The target is an HTH merR-type domain-containing protein from unclassified Caudoviricetes.

Target sequence: MLKDNINYLRIGEVAKRIDKTTQTIKSWYGWAEFTGDKEIQSGLPTIYRFDKRGTRYFKESDIPQLEKWYNKYISYGTMSNYLKAKKK

Starting nanobody (VHH), numbered sequentially along the chain: EVQLVESGGGLVEAGGSLRLSCVASGLDFEDISMAWFRQVPGQEREFVSHISWVIDITYYADSVKGRFTISRDNAKNAMYLQMNELKPDDTAVYYCAATFSVFPSVYIPEEYDFWGQGTQVTVSS

Predicted starting complex, target first:
């Protein structure tokens, strides 16, 4: 969807762009929600809505941020190991 | 025109079970998080359970954990609450609620954008 010369994507199109499933992308947001960790949550792209139906959109230019987020947290191994590492 | 419609309430003896349903319309159902709240007349709405728009993330009030199970069926635009081992203290009007928030404070009624009309659950001793 184009809006003000910015392309916004549904989760299915984002998934195709990064060679993942929609379920995988949802699991990243789900993990961030479950942890309650502000750093983990803020690293994920903002989700946009434009209508009363509440349909979620991703800004196309934010795809590199999503990939950076994934690469950062996969490098810690399991999510449990990441949480232990972030206890300072 | 967003509508949330609850059903499945009724009278049941203590120890019994009920299953509540909430059918949503006017929403992109896969993109919303949903919850059950309950209210006794003269009291504030109390959080019961929440199911996230992301896969298999659920929350429960301590008072219902282990007895109640929240679930959703995106194909039917419906959310459910299976209530087992019901107690007289579970007597209330049960409300379905929905939010667009990505990271909501699940326990806070003000976080929810839409509410159903409520369905009465009465548990006799």
């Amino acid at each position: 969807m184009l809006k003000d010369n910015i392309n916004y994507l549904r989760i299915g199109e984002v998934a195709k762009r990064i060679d993942k499933t929609t379920q995988t992308i949802k699991s990243w947001y789900g993990w961030a929600e479950f942890t309650g960790d502000k750093e983990i949550q803020s690293g994920l792209p903002t989700i946009y809505r434009f209508d009363k139906r509440g349909t979620r959109y991703f800004k196309e230019s934010d795809i590199p941020q999503l990939e950076k987020w994934y690469n950062k947290y996969i490098s810690y191994g399991t999510m449990s190991n990441y949480l232990k590492a972030k206890k300072k | 025109e967003v509508q949330l419609v609850e059903s499945g309430g009724g009278l049941v003896e203590a120890g019994g079970s009920l299953r509540l349903s909430c059918v949503a319309s006017g929403l992109d159902f896969e993109d919303i998080s949903m919850a059950w709240f309950r209210q006794v007349p003269g009291q504030e709405r109390e959080f019961v359970s929440h199911i996230s728009w992301v896969i298999d993330i659920t929350y429960y009030a301590d008072s219902v954990k282990g007895r109640f199970t929240i679930s959703r069926d995106n194909a039917k635009n419906a959310m459910y609450l299976q209530m087992n081992e019901l107690k007289p203290d579970d007597t209330a009007v049960y409300y379905c609620a929905a939010t667009f928030s990505v990271f909501p404070s699940v326990y806070i009624p003000e976080e929810y954008d839409f509410w159903g009309q409520g369905t009465q659950v009465t548990v006799s001793s």

All structures and binding outcomes here are computed predictions, and none comes from an assay.

## Variant 1: S52L

The predicted change in binding for S52L is a large decrease. In the parent, here the starting design, Ser52 of CDR2 hydrogen-bonds to the target's Glu33. With leucine, the binder can no longer be placed on the target with confidence. Leucine has no hydroxyl to offer and brings a larger, nonpolar group toward a carboxylate, and either could be the trouble. Ser52 stays.

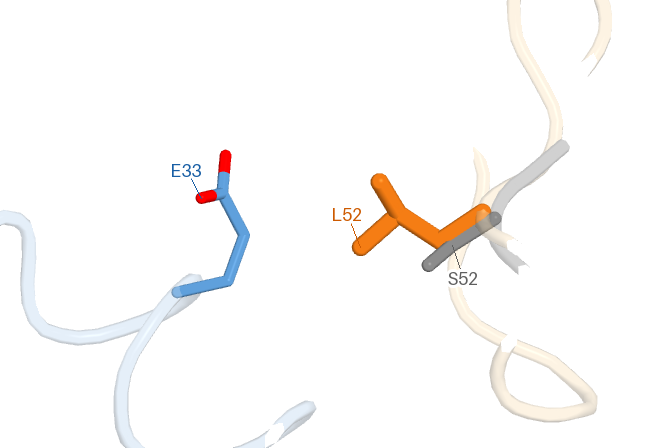
S52L beside the target's Glu33, with the old side chain in gray, the new one in orange and the target in blue. Here and below, any dashes link polar atoms that lie close in one sampled model; the discussion ignores those that don't recur across predictions.

## Variant 2: Y59L

Should the binder carry Y59L, its affinity for the target is expected to fall. Tyr59, also in CDR2, hydrogen-bonds to the same target residue, Glu33, whereas leucine finds no lasting contact. The shorter aliphatic side chain probably lacks both the reach and the polar tip that the glutamate calls for. The parent keeps its tyrosine.

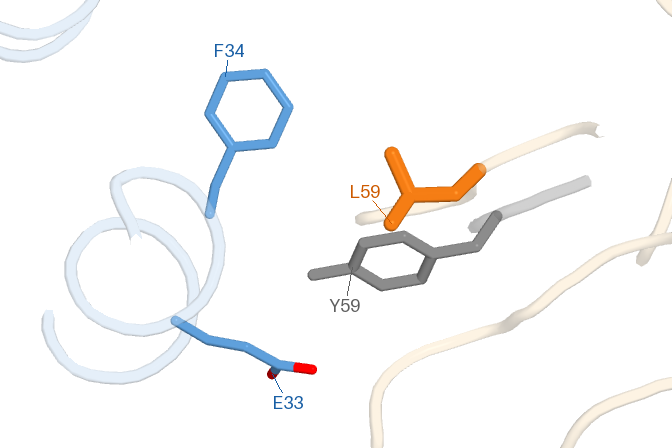
Y59L with the target's Glu33 and Phe34.

## Variant 3: D31K

With D31K, the nanobody is predicted to be a far looser binder than the parent. Asp31 of CDR1 forms a salt bridge with the target's Arg10 and lies against its Arg56, to which it is also tied by hydrogen bonds involving each residue's backbone. The lysine variant has no reliable binding pose. Placing a positive charge beside these arginines presumably turns attraction into repulsion, and the substitution is dropped.

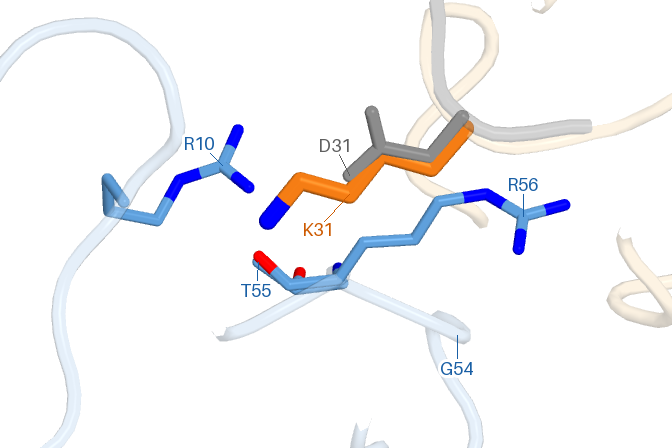
D31K laid onto the parent's pose, with the target's Arg10, Gly54, Thr55 and Arg56.

## Variant 4: V102F

For V102F, the direction of predicted binding is sharply downward. Val102 in CDR3 rests against the target's Tyr29 and Ile47, and with phenylalanine the arrangement of the complex becomes uncertain. Both side chains are hydrophobic, so size or shape is the likely problem: a site that suits a compact valine may have no room for a ring. Valine is retained.

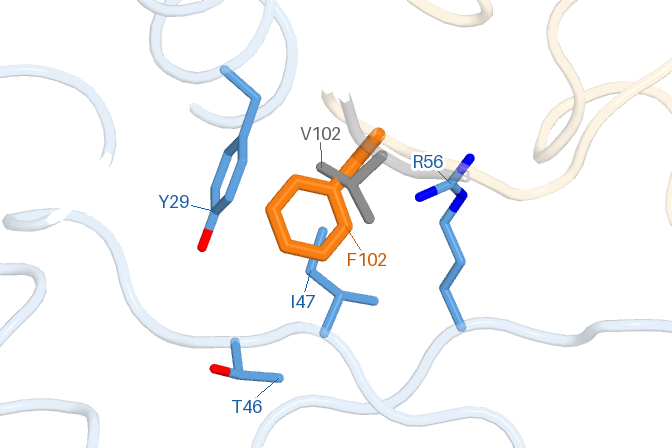
V102F among the target's Tyr29, Thr46, Ile47 and Arg56.

## Variant 5: W53Y

The computed effect of W53Y on binding is a steep decrease. Trp53 of CDR2 spreads across the target's Lys26, Tyr29, Ile47 and Arg56, a surface where long basic side chains can add their aliphatic stems to the hydrophobic ones. Tyrosine yields no dependable pose. Being aromatic is apparently not enough, perhaps because only the broader indole spans this patch. Trp53 remains.

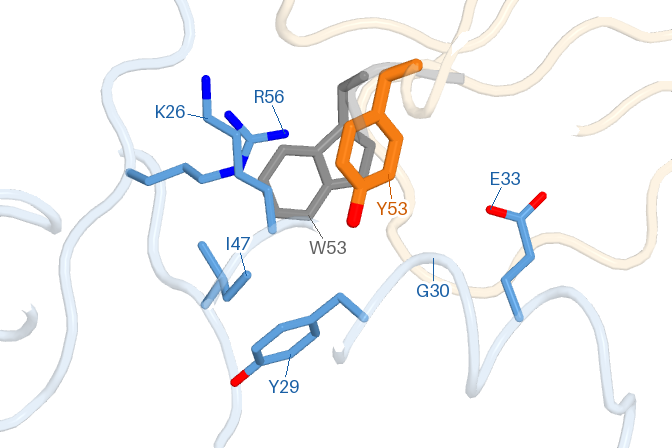
W53Y with the target's Lys26, Tyr29, Gly30, Glu33, Ile47 and Arg56.

## Variant 6: D31E

If the binder carries D31E, its predicted affinity holds roughly steady. Glu31 still lies against the target's Arg56 and bonds to it through the binder's backbone, but its salt bridge is now with Arg56 rather than Arg10. Elsewhere, the binder's Asp28 loses its bridge to target Arg10 and its packing against Thr55, and the binder's Val54 parts from target Lys26. Set beside D31K, this suggests that negative charge matters more than exact length. With no net gain, the parent keeps Asp31.

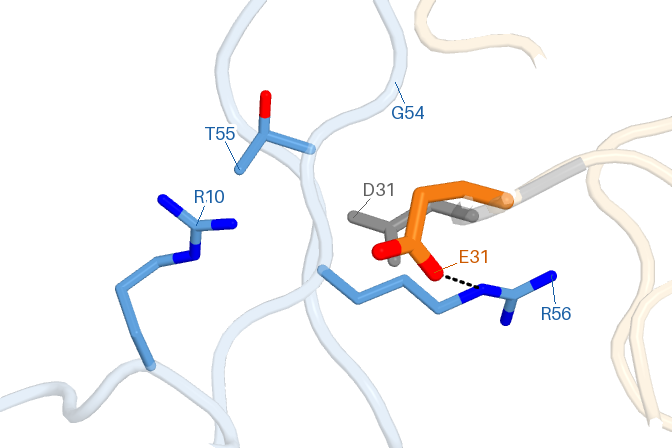
D31E beside the target's Arg10, Gly54, Thr55 and Arg56.

## Variant 7: I32Q

The substitution here is I32Q, and the result is a tighter predicted binder than the parent. Ile32 in CDR1 has no consistent contact with the target, but glutamine hydrogen-bonds to the backbone of the target's Arg53 and Gly54. The backbone of the binder's Phe100 also gains a hydrogen bond to target Arg49. An amide on a flexible arm suits the exposed peptide groups of a loop, which probably explains the gain. This variant becomes the parent.

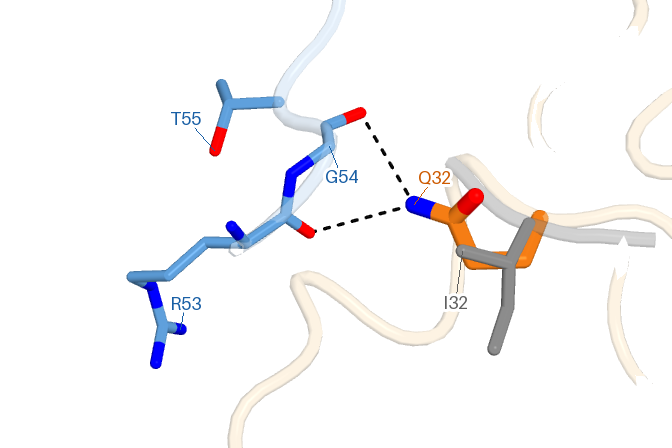
I32Q next to the target's Arg53, Gly54 and Thr55.

## Variant 8: L27D

L27D sends predicted binding steeply downward. In the current parent, Leu27 of CDR1 only grazes the target's Lys52 and Arg53. An acid might seem a natural partner for them, yet the aspartate variant settles into no trustworthy pose. Such light contacts do not explain so large a loss; one possibility is that leucine helps hold CDR1 in shape. The parent is unchanged.

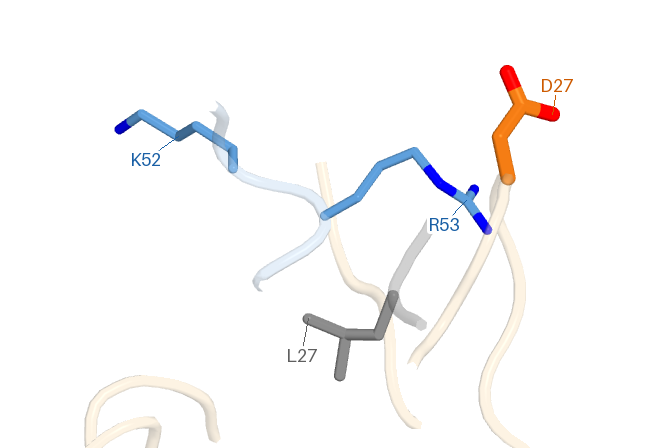
L27D laid onto the parent's pose, with the target's Lys52 and Arg53.

## Variant 9: L27F

For L27F, the modelled change in binding is a decrease. Phenylalanine presses against the target's Arg53, which leucine only brushes, but the binder's Gln32 loses its hydrogen bond to that arginine's backbone. The ring does less harm than aspartate, consistent with a preference for a hydrophobic residue, though its bulk may nudge the loops out of alignment. Leu27 stays.

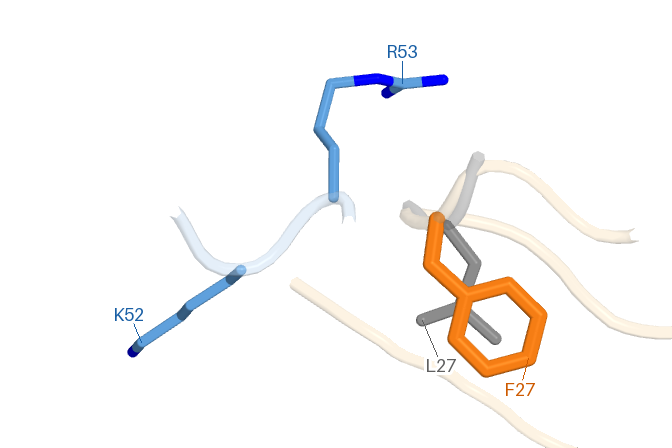
L27F near the target's Lys52 and Arg53.

## Variant 10: V102F with Gln32

Should the binder carry V102F alongside Gln32, its affinity is predicted to fall a long way. Val102 still sits against the target's Tyr29 and Ile47 in the parent, and phenylalanine again leaves the binding pose unresolved. The added hydrogen bonds in CDR1 evidently cannot offset what looks like a poor fit in CDR3, and the substitution is discarded.

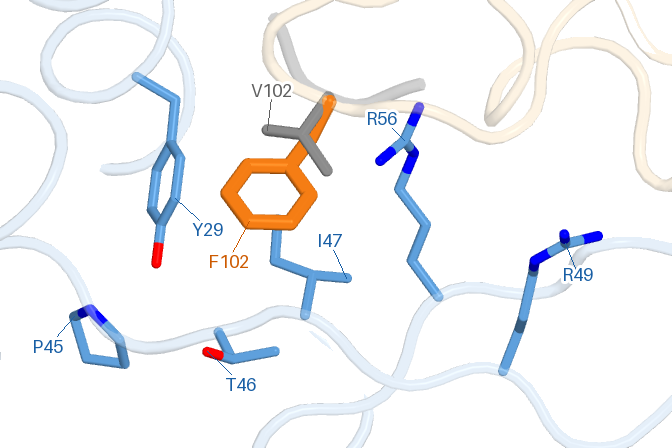
V102F with the target's Tyr29, Pro45, Thr46, Ile47, Arg49 and Arg56.

## Variant 11: D28S

D28S gives a binder that is modelled as much looser than the parent. Asp28 of CDR1 forms a salt bridge with the target's Arg10, hydrogen-bonds and packs with its Thr55, and shares a main-chain hydrogen bond with its Arg53. Serine keeps only a glancing contact with that last residue, and the binder's Gln32 loses its bond to the backbone of target Gly54. A short, neutral hydroxyl seems unable to replace the carboxylate as an anchor for this loop. Asp28 is kept.

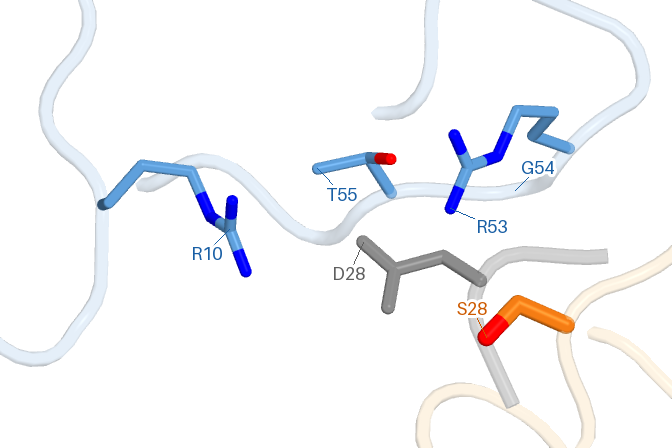
D28S among the target's Arg10, Arg53, Gly54 and Thr55.

## Variant 12: I57N

With I57N, predicted binding moves upward. Ile57 in CDR2 leans on the target's Gly30 and Tyr82. Asparagine instead hydrogen-bonds to the backbone of Gly30 and to Glu33, Tyr82 and Lys86 of the target, and also packs against Glu33. The backbone of the binder's Asp56 picks up a bond to target Lys86, while the binder's Ile55 loses touch with target Gln23. An amide can both donate and accept hydrogen bonds, so it likely suits these polar surroundings better than a hydrocarbon of similar size. Asn57 joins Gln32 in the parent.

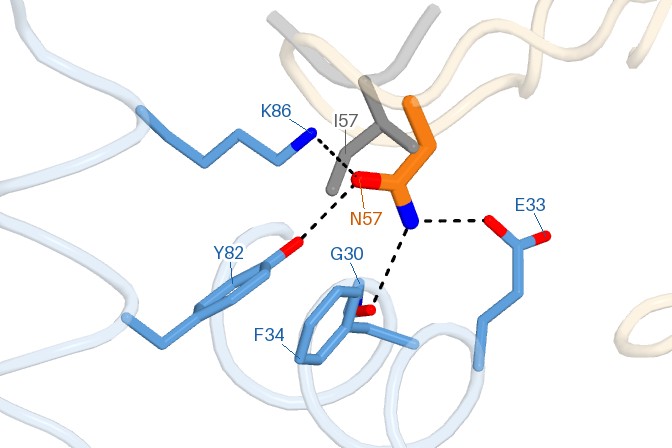
I57N with the target's Gly30, Glu33, Phe34, Tyr82 and Lys86.

## Variant 13: W53D

The predicted effect of W53D is a large decrease in binding. The substitution removes the indole that covers the target's Lys26, Tyr29, Ile47 and Arg56, and no convincing pose remains. Despite the basic residues here, a carboxylate is no substitute. Together with W53Y, this points to a need for broad, largely nonpolar coverage. The parent retains tryptophan.

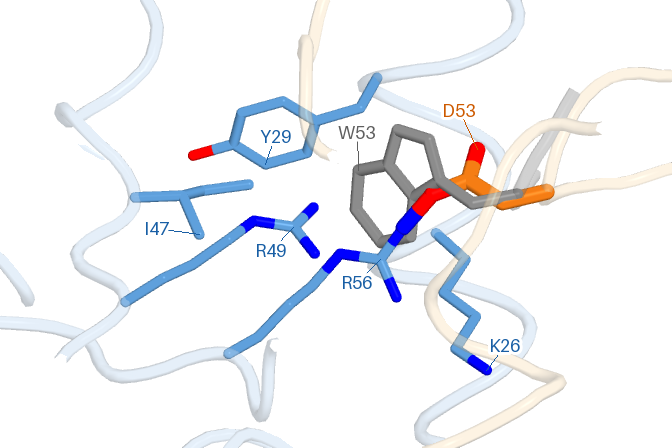
W53D with the target's Lys26, Tyr29, Ile47, Arg49 and Arg56.

## Variant 14: S101T

If the binder carries S101T, its affinity is expected to rise. Serine and threonine alike only skim the target's Arg56 from this CDR3 position, so direct contact does not explain the gain. The difference appears next door, where the binder's Phe100 gains packing against the target's Ile47, Tyr48 and Arg56, while giving up contact with Lys52 and its backbone hydrogen bond to Arg49. Beta-branched threonine may restrict the loop in a way that seats the ring better. Thr101 is carried forward with Gln32 and Asn57.

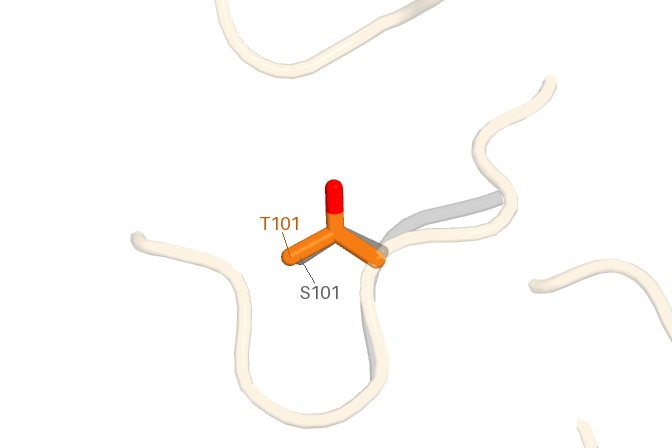
S101T, with no target residue close enough to be drawn.

## Variant 15: L27A

With L27A, the nanobody is computed to bind far more loosely than the parent. Leu27 by now packs against the target's Arg53, which alanine scarcely reaches. The binder's Gln32 loses its bonds to the backbone of target Arg53 and Gly54, and framework Val2 comes away from target Lys52. New packing of the binder's Phe100 and Phe103 against target Arg53 and Tyr29, respectively, does not compensate. Taken with aspartate and phenylalanine, this suggests that a leucine-sized hydrophobe supports the shape of CDR1. Leu27 remains.

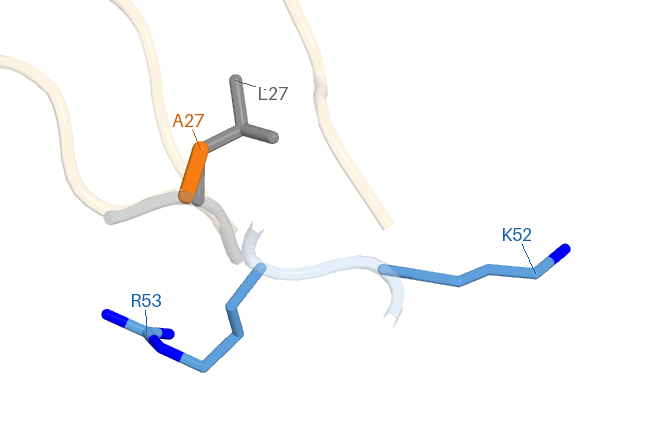
L27A beside the target's Lys52 and Arg53.

## Variant 16: Q32I

For the reversion Q32I, the direction of predicted binding is strongly downward. The hydrogen bonds to the backbone of the target's Arg53 and Gly54 disappear, and isoleucine makes no stable contact in their place. The binder's Val2 also leaves target Lys52, and its Phe100 trades target Ile47 and Tyr48 for Arg53. The binder's Leu27 regains a backbone bond to target Arg53, and its Phe103 meets target Tyr29, but these fall short. Gln32 appears to organize contacts beyond its own, and it stays.

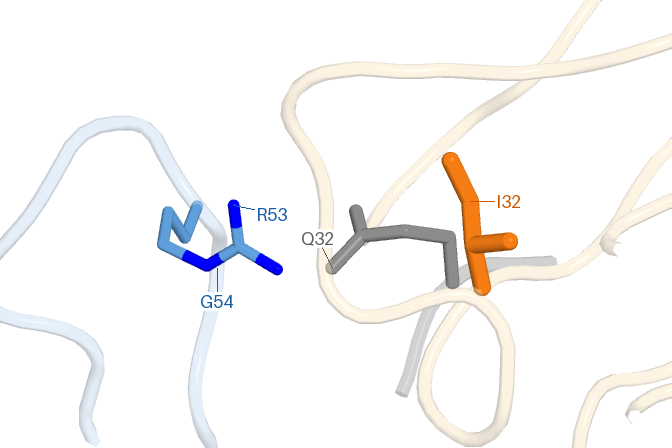
Q32I next to the target's Arg53 and Gly54.

## Variant 17: V102D

The computed change in binding for V102D is a large decrease. Aspartate keeps valine's contact with the target's Ile47, loses Tyr29, and forms salt bridges with its Arg49 and Arg56. Meanwhile the binder's Phe100 lifts off target Ile47 and Tyr48, and its backbone bond switches from target Arg56 to Arg49. The binder's Leu27 gains a backbone bond to target Arg53. The new salt bridges probably cannot repay the lost packing and the cost of stripping water from a carboxylate. The parent keeps Val102.

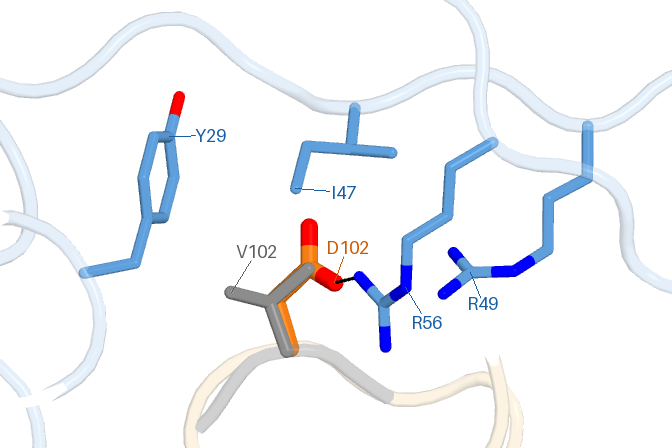
V102D among the target's Tyr29, Ile47, Arg49 and Arg56.

## Variant 18: F100V

Should the binder carry F100V, its predicted affinity drops sharply. Phe100 in CDR3 lies across the target's Ile47, Tyr48, Arg49, Gly54 and Arg56. Valine preserves the backbone hydrogen bond to Arg56 but packs only against Arg49 and Gly54, and the binder's Gln32 loses its bond to the backbone of target Gly54. The smaller side chain apparently cannot cover this stretch of the target, and Phe100 is retained.

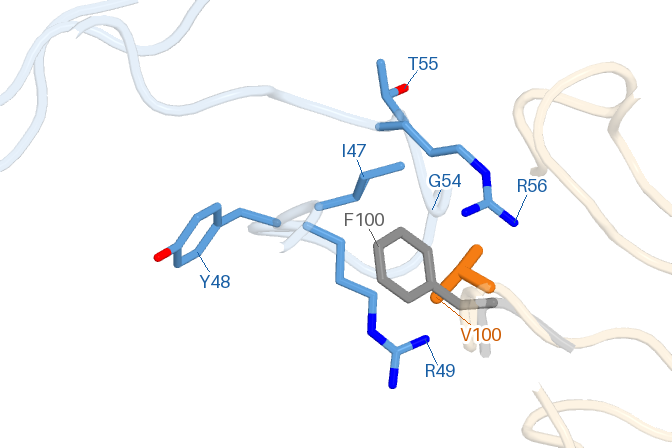
F100V with the target's Ile47, Tyr48, Arg49, Gly54, Thr55 and Arg56.

## The resulting design

The best design carries I32Q, I57N and S101T. It is predicted to bind far better than the starting nanobody, and its interface is modelled with confidence.

Final sequence: EVQLVESGGGLVEAGGSLRLSCVASGLDFEDQSMAWFRQVPGQEREFVSHISWVIDNTYYADSVKGRFTISRDNAKNAMYLQMNELKPDDTAVYYCAATFTVFPSVYIPEEYDFWGQGTQVTVSS

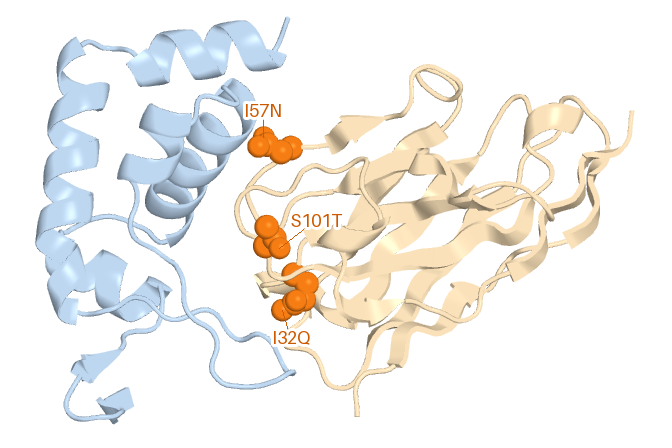
The whole final complex, with the target in pale blue, the binder in pale orange and the side chains that differ from the start as orange spheres.

## What this target wants from a binder

In CDR1, the predictions favor acidic and polar groups facing the target's Arg10 and its loop from Arg53 to Arg56. That means aspartate at binder position 28, either aspartate or glutamate at 31, and glutamine at 32 to reach the target's backbone. Position 27 does best with leucine, probably as a support for the loop.

In CDR2, they favor tryptophan at 53 to cover the patch around the target's Tyr29 and Ile47. The target's Glu33 is best met by hydrogen-bonding side chains, the binder's Ser52, Asn57 and Tyr59, with the asparagine also engaging target Gly30, Tyr82 and Lys86.

In CDR3, they favor a close hydrophobic fit: phenylalanine at 100 along the target's Ile47 to Arg49, threonine at 101, which may help position that ring, and a compact valine at 102.

The predictions argue against putting leucine in place of the binder's Ser52 or Tyr59, removing the charge at 28 or reversing it at 31, shrinking the aromatics at 53 and 100, and adding rings at 27 or 102. Nor is a nearby lysine or arginine reason enough to introduce an acid: aspartate at 27, 53 or 102 greatly weakens predicted binding, even where it forms salt bridges.